# Design review: a minibinder against a Rhodococcus anti-sigma factor antagonist

The binder covers a surface of the Rhodococcus anti-sigma factor antagonist where a loop carrying a phenylalanine runs into the start of a helix. A leucine-rich patch lies on one side, and acidic loop residues and helical arginines lie on the other.

Target sequence: MTTEPSGRQFHAQVTRDGHVTILTVSGELDVSTVRNLADTARPVAESAEAGLVVDLSDVRFLASSAITELVRTHEHLPAAATMALVAVNNQVVLPIQLSGIDRVMSTFASIPAAVDYIRDRAQAARS

Starting binder, 85 residues: MDEEEDEDEKEELYESFILFFLLFQRAYEYAKKGGNRELVYRYLRIHFIRFENLLRKYGLDELVDELYDLFFFFVFLFEIDDDDN

A model of the two together, with the target as the first chain:
């Protein structure tokens, strides 16, 4: 592993699955890294088509400041787009559940499940 | 540059403070309803330590005292309620 923690705390990668954008993040999400998250996530949300999956499966800690940013990122989505989370680690799943943001952005254990959810909502909206 | 980032971090810290109190209240209710008490203790303890360090960094020691009181009250509640049916 890296022996020096500077730069260790936040990584982000953007991929696409058709009209669904996938933002994969890793490290620890707290007040010291949330600006980096915002700088990536908000433009990605603004450019989303069917929706945005934020994959938190490699995040080790999710502080309240990062939860606030996930809400702010959701506010940057186009009105017809859907945002979903992927979270497996109990230290991430617990604060998502306790904060109640899973009422605004559904949370899944896998990227395929989150993508399927977004596609189903997009199809229903376009009917 | 670095000073502007410190002000942004202070602003984010203020905004997250209210959510932390909400998380505390919901963590208590979750544990009372049979939720995983060890997971709740672990999350809040880690979060508390990180908040304390940042609050002290930005000179918000009065909020640290409030967090400390809240956390010990939370621990006492869980210890008292361990015998609850």
């Amino acid at each position: 592993m890296t022996t020096e923690p500077s730069g260790r705390q936040f990584h982000a990668q953007v991929t696409r699955d058709g009209h669904v954008t996938i933002l994969t993040v890793s490290g620890e999400l707290d007040v010291s890294t949330v600006r980096n998250l915002a700088d990536t996530a908000r433009p990605v949300a603004e450019s989303a088509e069917a929706g945005l999956v934020v994959d938190l499966s490699d995040v080790r800690f999710l502080a309240s400041s990062a939860i606030t940013e996930l809400v702010r990122t959701h506010e940057h989505l186009p009105a017809a787009a859907t945002m979903a989370l992927v979270a497996v680690n109990n230290q991430v799943v617990l604060p998502i559940q306790l904060s109640g943001i899973d009422r605004v952005m559904s949370t899944f254990a896998s990227i395929p499940a989150a993508v399927d959810y977004i596609r189903d909502r997009a199809q229903a909206a376009r009917s | 540059m670095d000073e502007e980032e410190d002000e942004d971090e202070k602003e984010e810290l203020y905004e997250s403070f209210i959510l932390f109190f909400l998380l505390f209240q919901r963590a208590y209710e979750y544990a009372k309803k049979g939720g995983n008490r060890e997971l709740v203790y672990r999350y809040l303890r880690i979060h508390f330590i990180r908040f304390e360090n940042l609050l002290r960094k930005y000179g918000l020691d009065e909020l640290v005292d409030e967090l400390y009181d809240l956390f010990f009250f939370f621990v006492f509640l869980f210890e008292i309620d361990d015998d609850d049916n």

The binder presents two helices. Helix 1 runs from target R35 across target S64 and S65 to target L98. Helix 2 returns past target L94 and F61 toward the target's acidic pair, E28 and D30.

All structures and effects described here are a model's predictions, plausible but untested by experiment. Each variant is made from the baseline, the best design up to that point. Residues belong to the binder unless marked as the target's.

## 1. E5R and H47I

In helix 1, E5 forms a salt bridge with target R35. In helix 2, H47 rests against target F61 and A63 and hydrogen-bonds to both the backbone and side chain of target S64.

The substitutions are predicted to destabilize the complex severely, and the starting design remains the baseline. The variant cannot be placed reliably, so its contacts are unknown. Arginine may repel target R35, and isoleucine cannot supply histidine's hydrogen bonds.

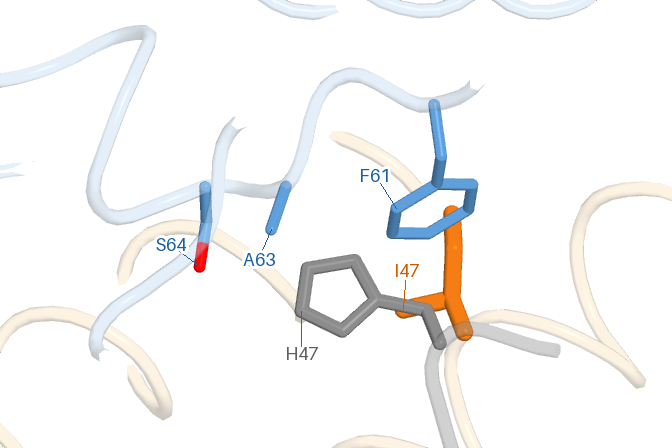
H47I laid onto the baseline pose, with the old side chain in gray, the new one in orange, and target F61, A63 and S64 in blue. Only one of the repeated predictions is pictured each time, with dashes for its possible hydrogen bonds; some don't hold up in repeat predictions, and the text doesn't count them.

## 2. F20V, R26Q and Y43V

In helix 1, F20 grazes target S64, while R26 lies against target L98 and hydrogen-bonds to its backbone. Y43, in helix 2, sits among target F61, L94 and P95 and bonds to the backbone of target L62.

Predicted binding is much weaker, and no dependable arrangement emerges. Valine has neither tyrosine's reach nor its hydroxyl, making Y43V a plausible cause, though the three effects cannot be separated.

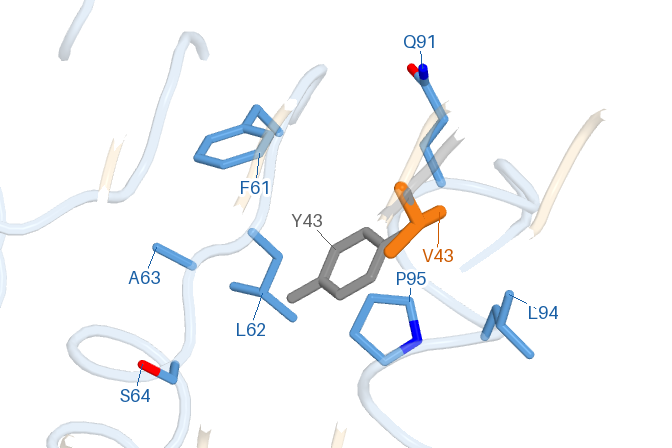
Y43V beside target F61, L62, L94 and P95.

## 3. F20L, Y43N, I46V and H47I

Y43, I46 and H47 all meet target F61, and the two ring-bearing residues also hydrogen-bond to the nearby backbone. F20 has only a glancing contact with target S64.

This variant is predicted to destabilize the complex greatly, leaving the binder's position uncertain. Changing three neighbors of target F61 probably dismantles the surface that fits around its ring.

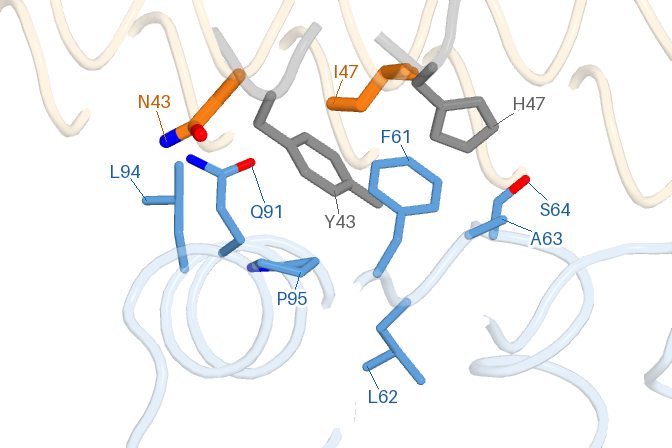
Y43N and H47I laid onto the baseline pose, near target F61, L62, A63 and S64.

## 4. E9D, L23V, A27D and R50A

L23 contacts target L98 and S99. R50 forms salt bridges with target E28 and D30 and leans on target F61. E9 brushes target V31 and R35, as A27 does target L98.

The result is far weaker predicted binding, with no trustworthy structure. A shorter side chain at 23 and a charge at 27 may suit the leucine patch poorly, while alanine at 50 leaves the acidic pair without its positive partner.

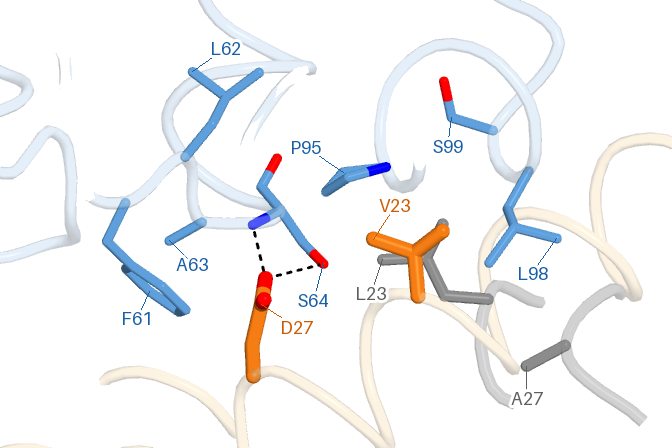
L23V and A27D, with target S64, P95, L98 and S99.

## 5. R26N and I46M

R26 reaches the backbone of target L98, and I46 sits against target F61.

Together the substitutions are predicted to destabilize the complex sharply, and the new contacts cannot be resolved. Asparagine may be too short for the backbone bond, and flexible methionine may fit the ring less well.

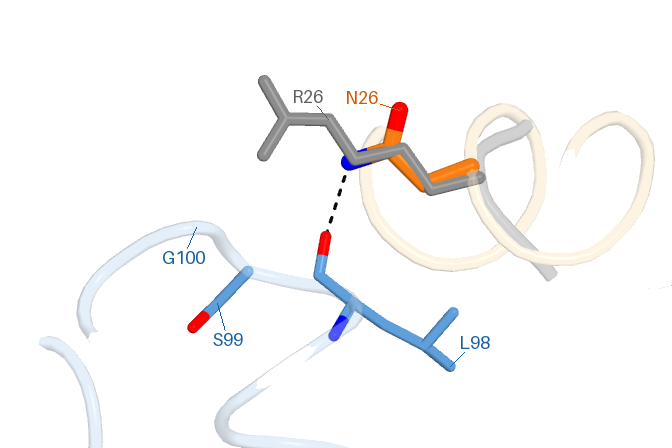
R26N next to target L98, S99 and G100.

## 6. E9N, A27V and H47G

E9 lightly contacts target V31 and R35, and A27 skims target L98. H47 is more deeply engaged, touching target F61 and A63 and bonding to target S64.

Predicted binding becomes much weaker, without a reliable placement. Glycine is a reasonable suspect, since it removes the histidine side chain and tends to loosen helices.

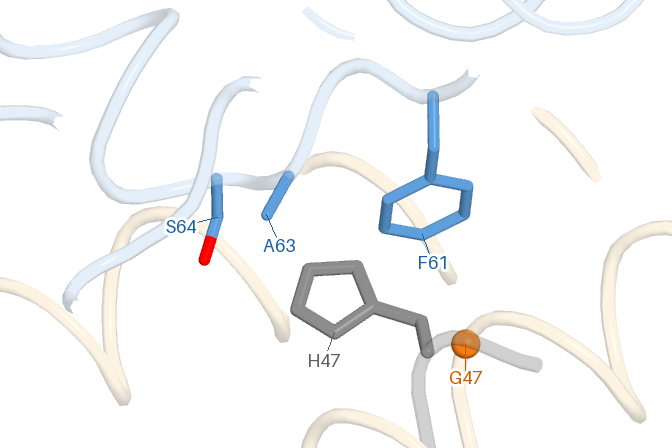
H47G laid onto the baseline pose, facing target F61, A63 and S64.

## 7. E5P, L13E and F20R

All three positions lie in helix 1. E5 pairs with target R35, while L13 and F20 only just reach target V31 and S64, respectively.

A large destabilization is predicted, so the starting design is still the baseline. No credible structure explains the loss. Proline removes a salt bridge partner, and charging two hydrophobic positions could disturb the binder's own fold.

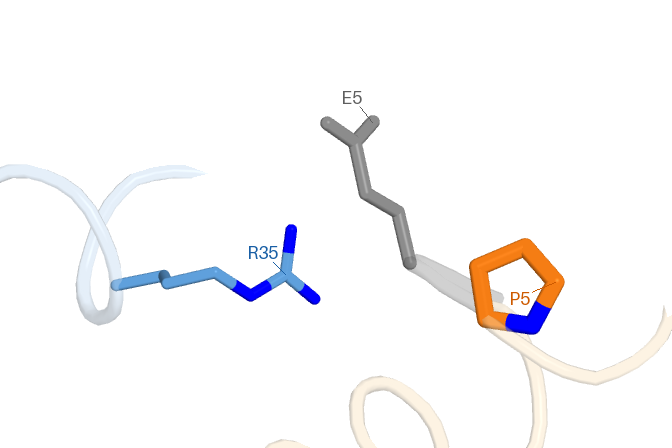
E5P laid onto the baseline pose, near target R35.

## 8. E12D, I46R, R50Q and L54A

E12, in helix 1, grazes target V31 and V34. Along helix 2, I46 and R50 touch target F61, R50 pairs with target E28 and D30, and L54 meets target V31.

Predicted binding is much stronger, and this variant becomes the baseline. R46 takes over the salt bridge to target E28 while keeping contact with target F61. Q50 lies against target D30, A54 still meets target V31, and D12 brushes target R35. Elsewhere, L39 gains a backbone hydrogen bond to target Q91.

Position 46 may be the better site for arginine, whose aliphatic stem can cover the ring while its charged tip reaches the acid. No single substitution can be credited, however.

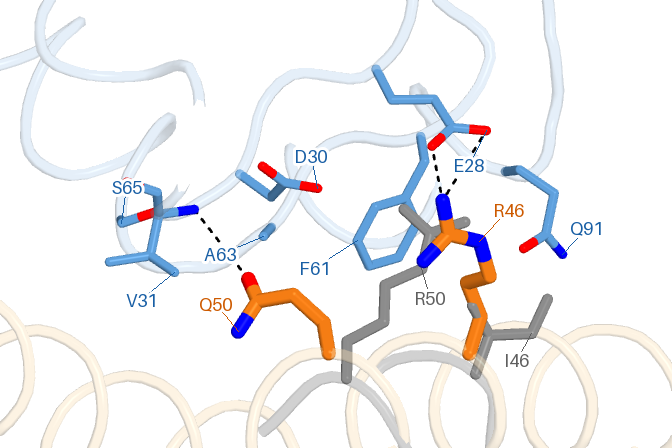
R50Q and I46R, with target E28, D30 and F61.

## 9. L23I, R26Q and R46V

In the new baseline, L23 touches target S64, L98 and S99, and R26 bonds to the backbone of the latter two. R46 engages target E28 and F61.

The substitutions are predicted to destabilize the complex and are not kept. All three new side chains preserve the packing, but the hydrogen bonds from 26 and the salt bridge from 46 disappear, as does the bond between L39 and target Q91. These polar losses probably account for the decline.

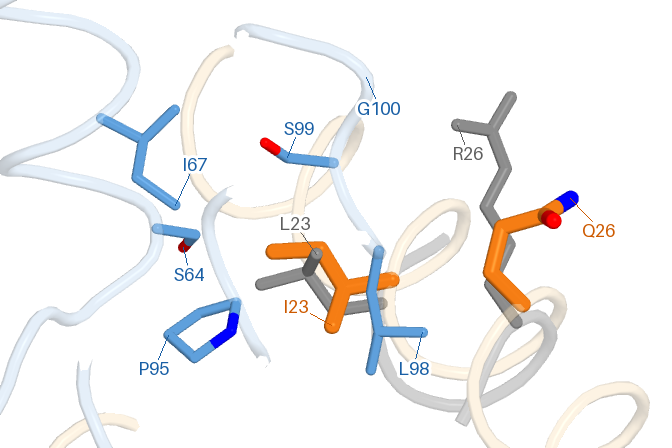
L23I and R26Q beside target S64, L98 and S99.

## 10. L39Q, R46N, H47Y and Q50S

On helix 2, L39 contacts target N90, Q91 and L94. R46 pairs with target E28, H47 bonds to target S64, and Q50 touches target D30.

Predicted binding is far weaker. N46 gains a hydrogen bond to target Q91 and S50 gains one to target D30, but the salt bridge is gone. Q39 loses contact with target L94, and Y47 bonds to the side chain of target S64 but not its backbone. The new bonds apparently do not compensate for these losses.

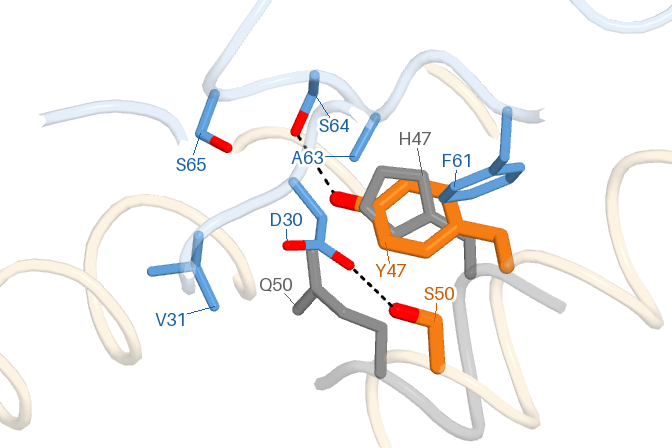
H47Y and Q50S, with target D30, F61, A63 and S64.

## 11. S16L, Y43V and F51Y

S16, in helix 1, sits against target S65 and bonds through its own backbone to target S64. Y43 lies among target F61, L94 and P95, while F51 has no consistent target contact.

The complex is predicted to be strongly destabilized, and its geometry is uncertain. Leucine may crowd the close approach at 16, though Y43V, shared with variant 2, could equally be responsible.

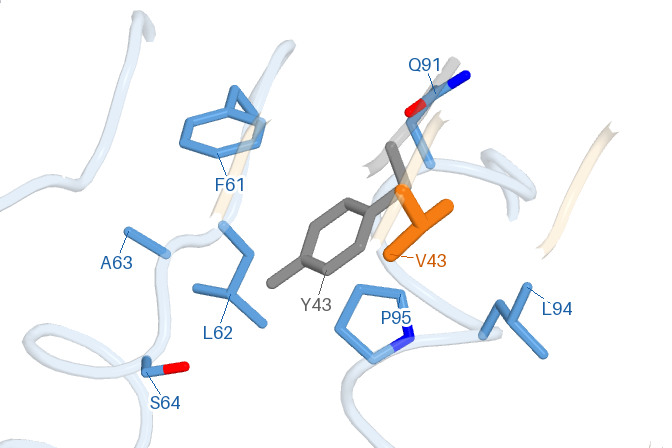
Y43V among target F61, L62, L94 and P95.

## 12. D8N, S16A and N36F

Neither D8 in helix 1 nor N36 in the connecting loop makes lasting contact with the target in this baseline. S16 adjoins target S64 and S65.

This combination is predicted to stabilize the complex and becomes the baseline. A16 keeps serine's contacts, suggesting that the hydroxyl is dispensable. F36 grazes target N90, and N8 remains unengaged.

Elsewhere, D12 gains a salt bridge to target R72, L19 reaches target T68, and Y43 settles against target L62. Y30 leaves target L98, L39 loses its bond to target Q91, and H47 loses its bond to the side chain of target S64. A small shift in seating may underlie the gain, but the contacts single out no cause.

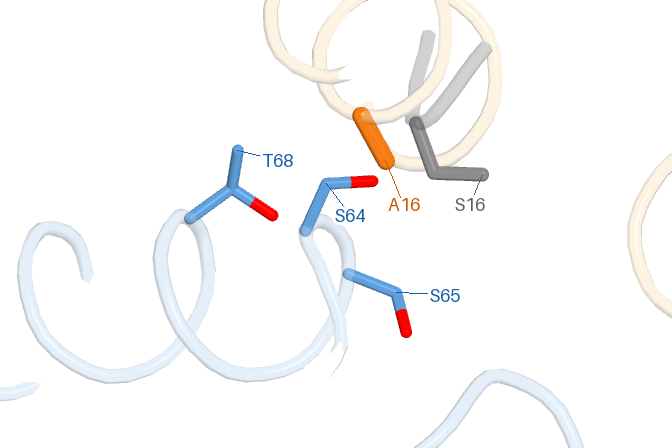
S16A beside target S64, S65 and T68.

## 13. E5K, E15L, Y30V and H47F

In helix 1, E5 and E15 form salt bridges with target R35 and R72, respectively, and Y30 touches target L94. H47 retains its bond to the backbone of target S64.

Much weaker binding is predicted, with no dependable placement. Removing two acids probably spoils the match to the target's arginines, and phenylalanine offers a ring without histidine's hydrogen bonding.

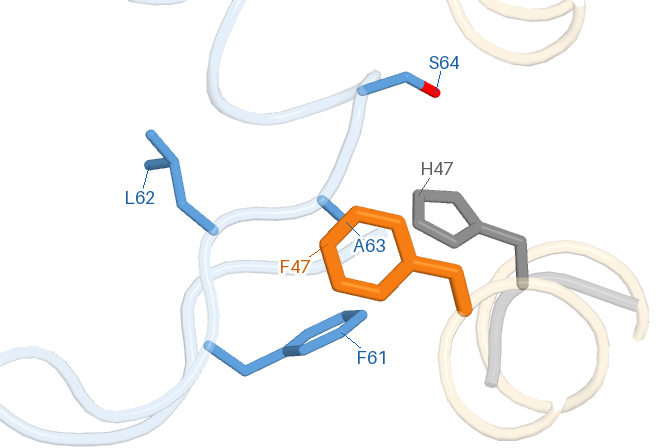
H47F laid onto the baseline pose, near target F61, A63 and S64.

## 14. D12E and V40I

D12 forms salt bridges with target R42 and R72. V40, in helix 2, falls almost short of target L94.

Predicted binding is stronger, and both substitutions enter the baseline. I40 now rests against target L94, while E12 keeps the salt bridge to target R42 and lies alongside target R72. Isoleucine's extra carbon plausibly fills a hydrophobic gap, although the longer acid may also contribute.

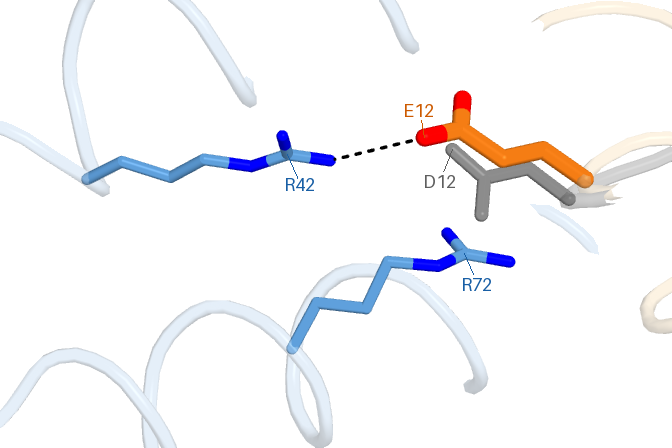
D12E with target R42 and R72.

## 15. L19I, Y30I, I40R and R46D

L19, in helix 1, nestles among target S64, I67, T68 and S99. Y30 and I40 both touch target L94, and R46 pairs with target E28.

These substitutions are predicted to destabilize the complex heavily, and no reliable contacts can be read. Aspartate at 46 likely repels target E28, while arginine at 40 would bring a charge to the leucine patch.

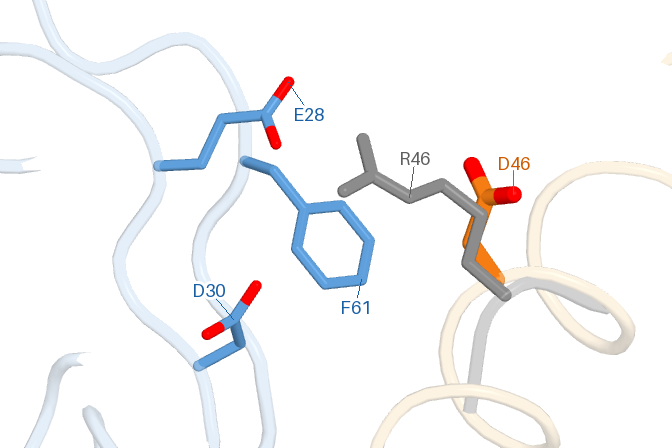
R46D laid onto the baseline pose, facing target E28, D30 and F61.

## 16. E15G, L23I and H47N

E15 pairs with target R72, and L23 touches target S64, L98 and S99. H47 meets target F61 and A63 and bonds to the backbone of target S64.

Predicted binding is far weaker, and the baseline stands. G15 loses the salt bridge, E12 leaves target R72, and I23 no longer reaches target S64. N47 keeps the backbone bond but loses target F61. R26 gains a bond to the backbone of target S99, apparently too little to offset the lost packing and charge pairing.

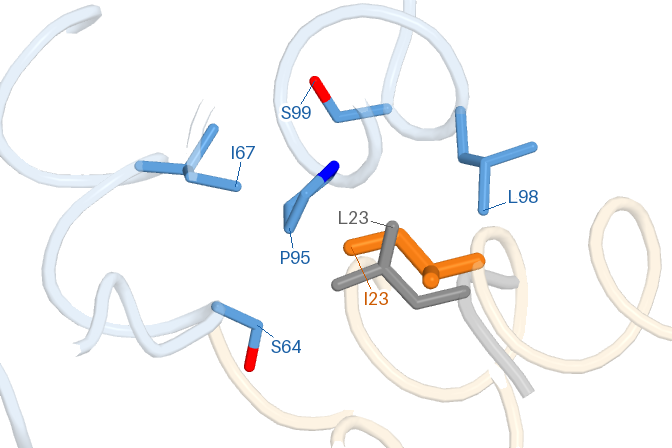
L23I near target S64, I67, L98 and S99.

## The resulting design

Variant 14 is the best overall, with much stronger predicted binding than the start. It carries D8N, S16A, N36F, V40I, I46R, R50Q and L54A, and position 12 has returned to glutamate.

Final sequence: MDEEEDENEKEELYEAFILFFLLFQRAYEYAKKGGFRELIYRYLRRHFIQFENALRKYGLDELVDELYDLFFFFVFLFEIDDDDN

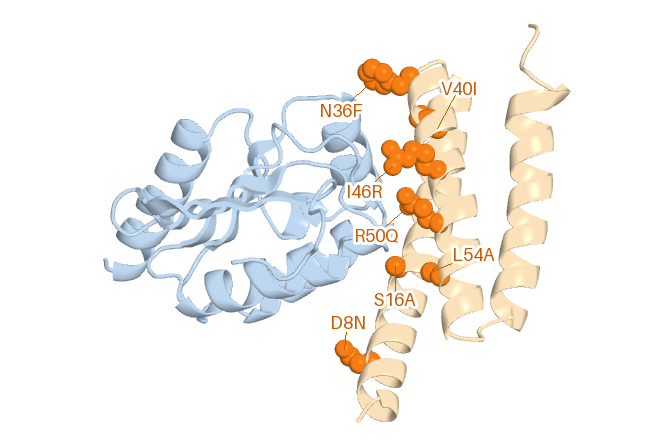
The whole final complex, with the target in pale blue, the binder in pale orange, and side chains that differ from the start as orange spheres.

## What this target wants from a binder

At the center, the predictions favor Y43 and H47, rings that both contact target F61 and hydrogen-bond to the backbone at target L62 and S64, respectively. Every variant replacing either has much weaker predicted binding, although each also carries other substitutions. A small residue at 16 appears to suit the close approach to target S64 and S65.

Around the hydrophobic patch, they favor nonpolar side chains: L19 against target I67, L23 against target L98, and Y30, F36 and I40 around target L94. R26 adds a long hydrogen-bond donor that reaches the backbone of target L98.

At the edges, they favor complementary charges. R46 pairs with target E28 while Q50 bonds to target D30, and E9, E12 and E15 meet target R35, R42 and R72, respectively. The predictions argue against stripping acids from helix 1, placing an acid at 46, bringing new charges onto the leucine patch, or trading the central rings for side chains that offer only packing or only hydrogen bonding.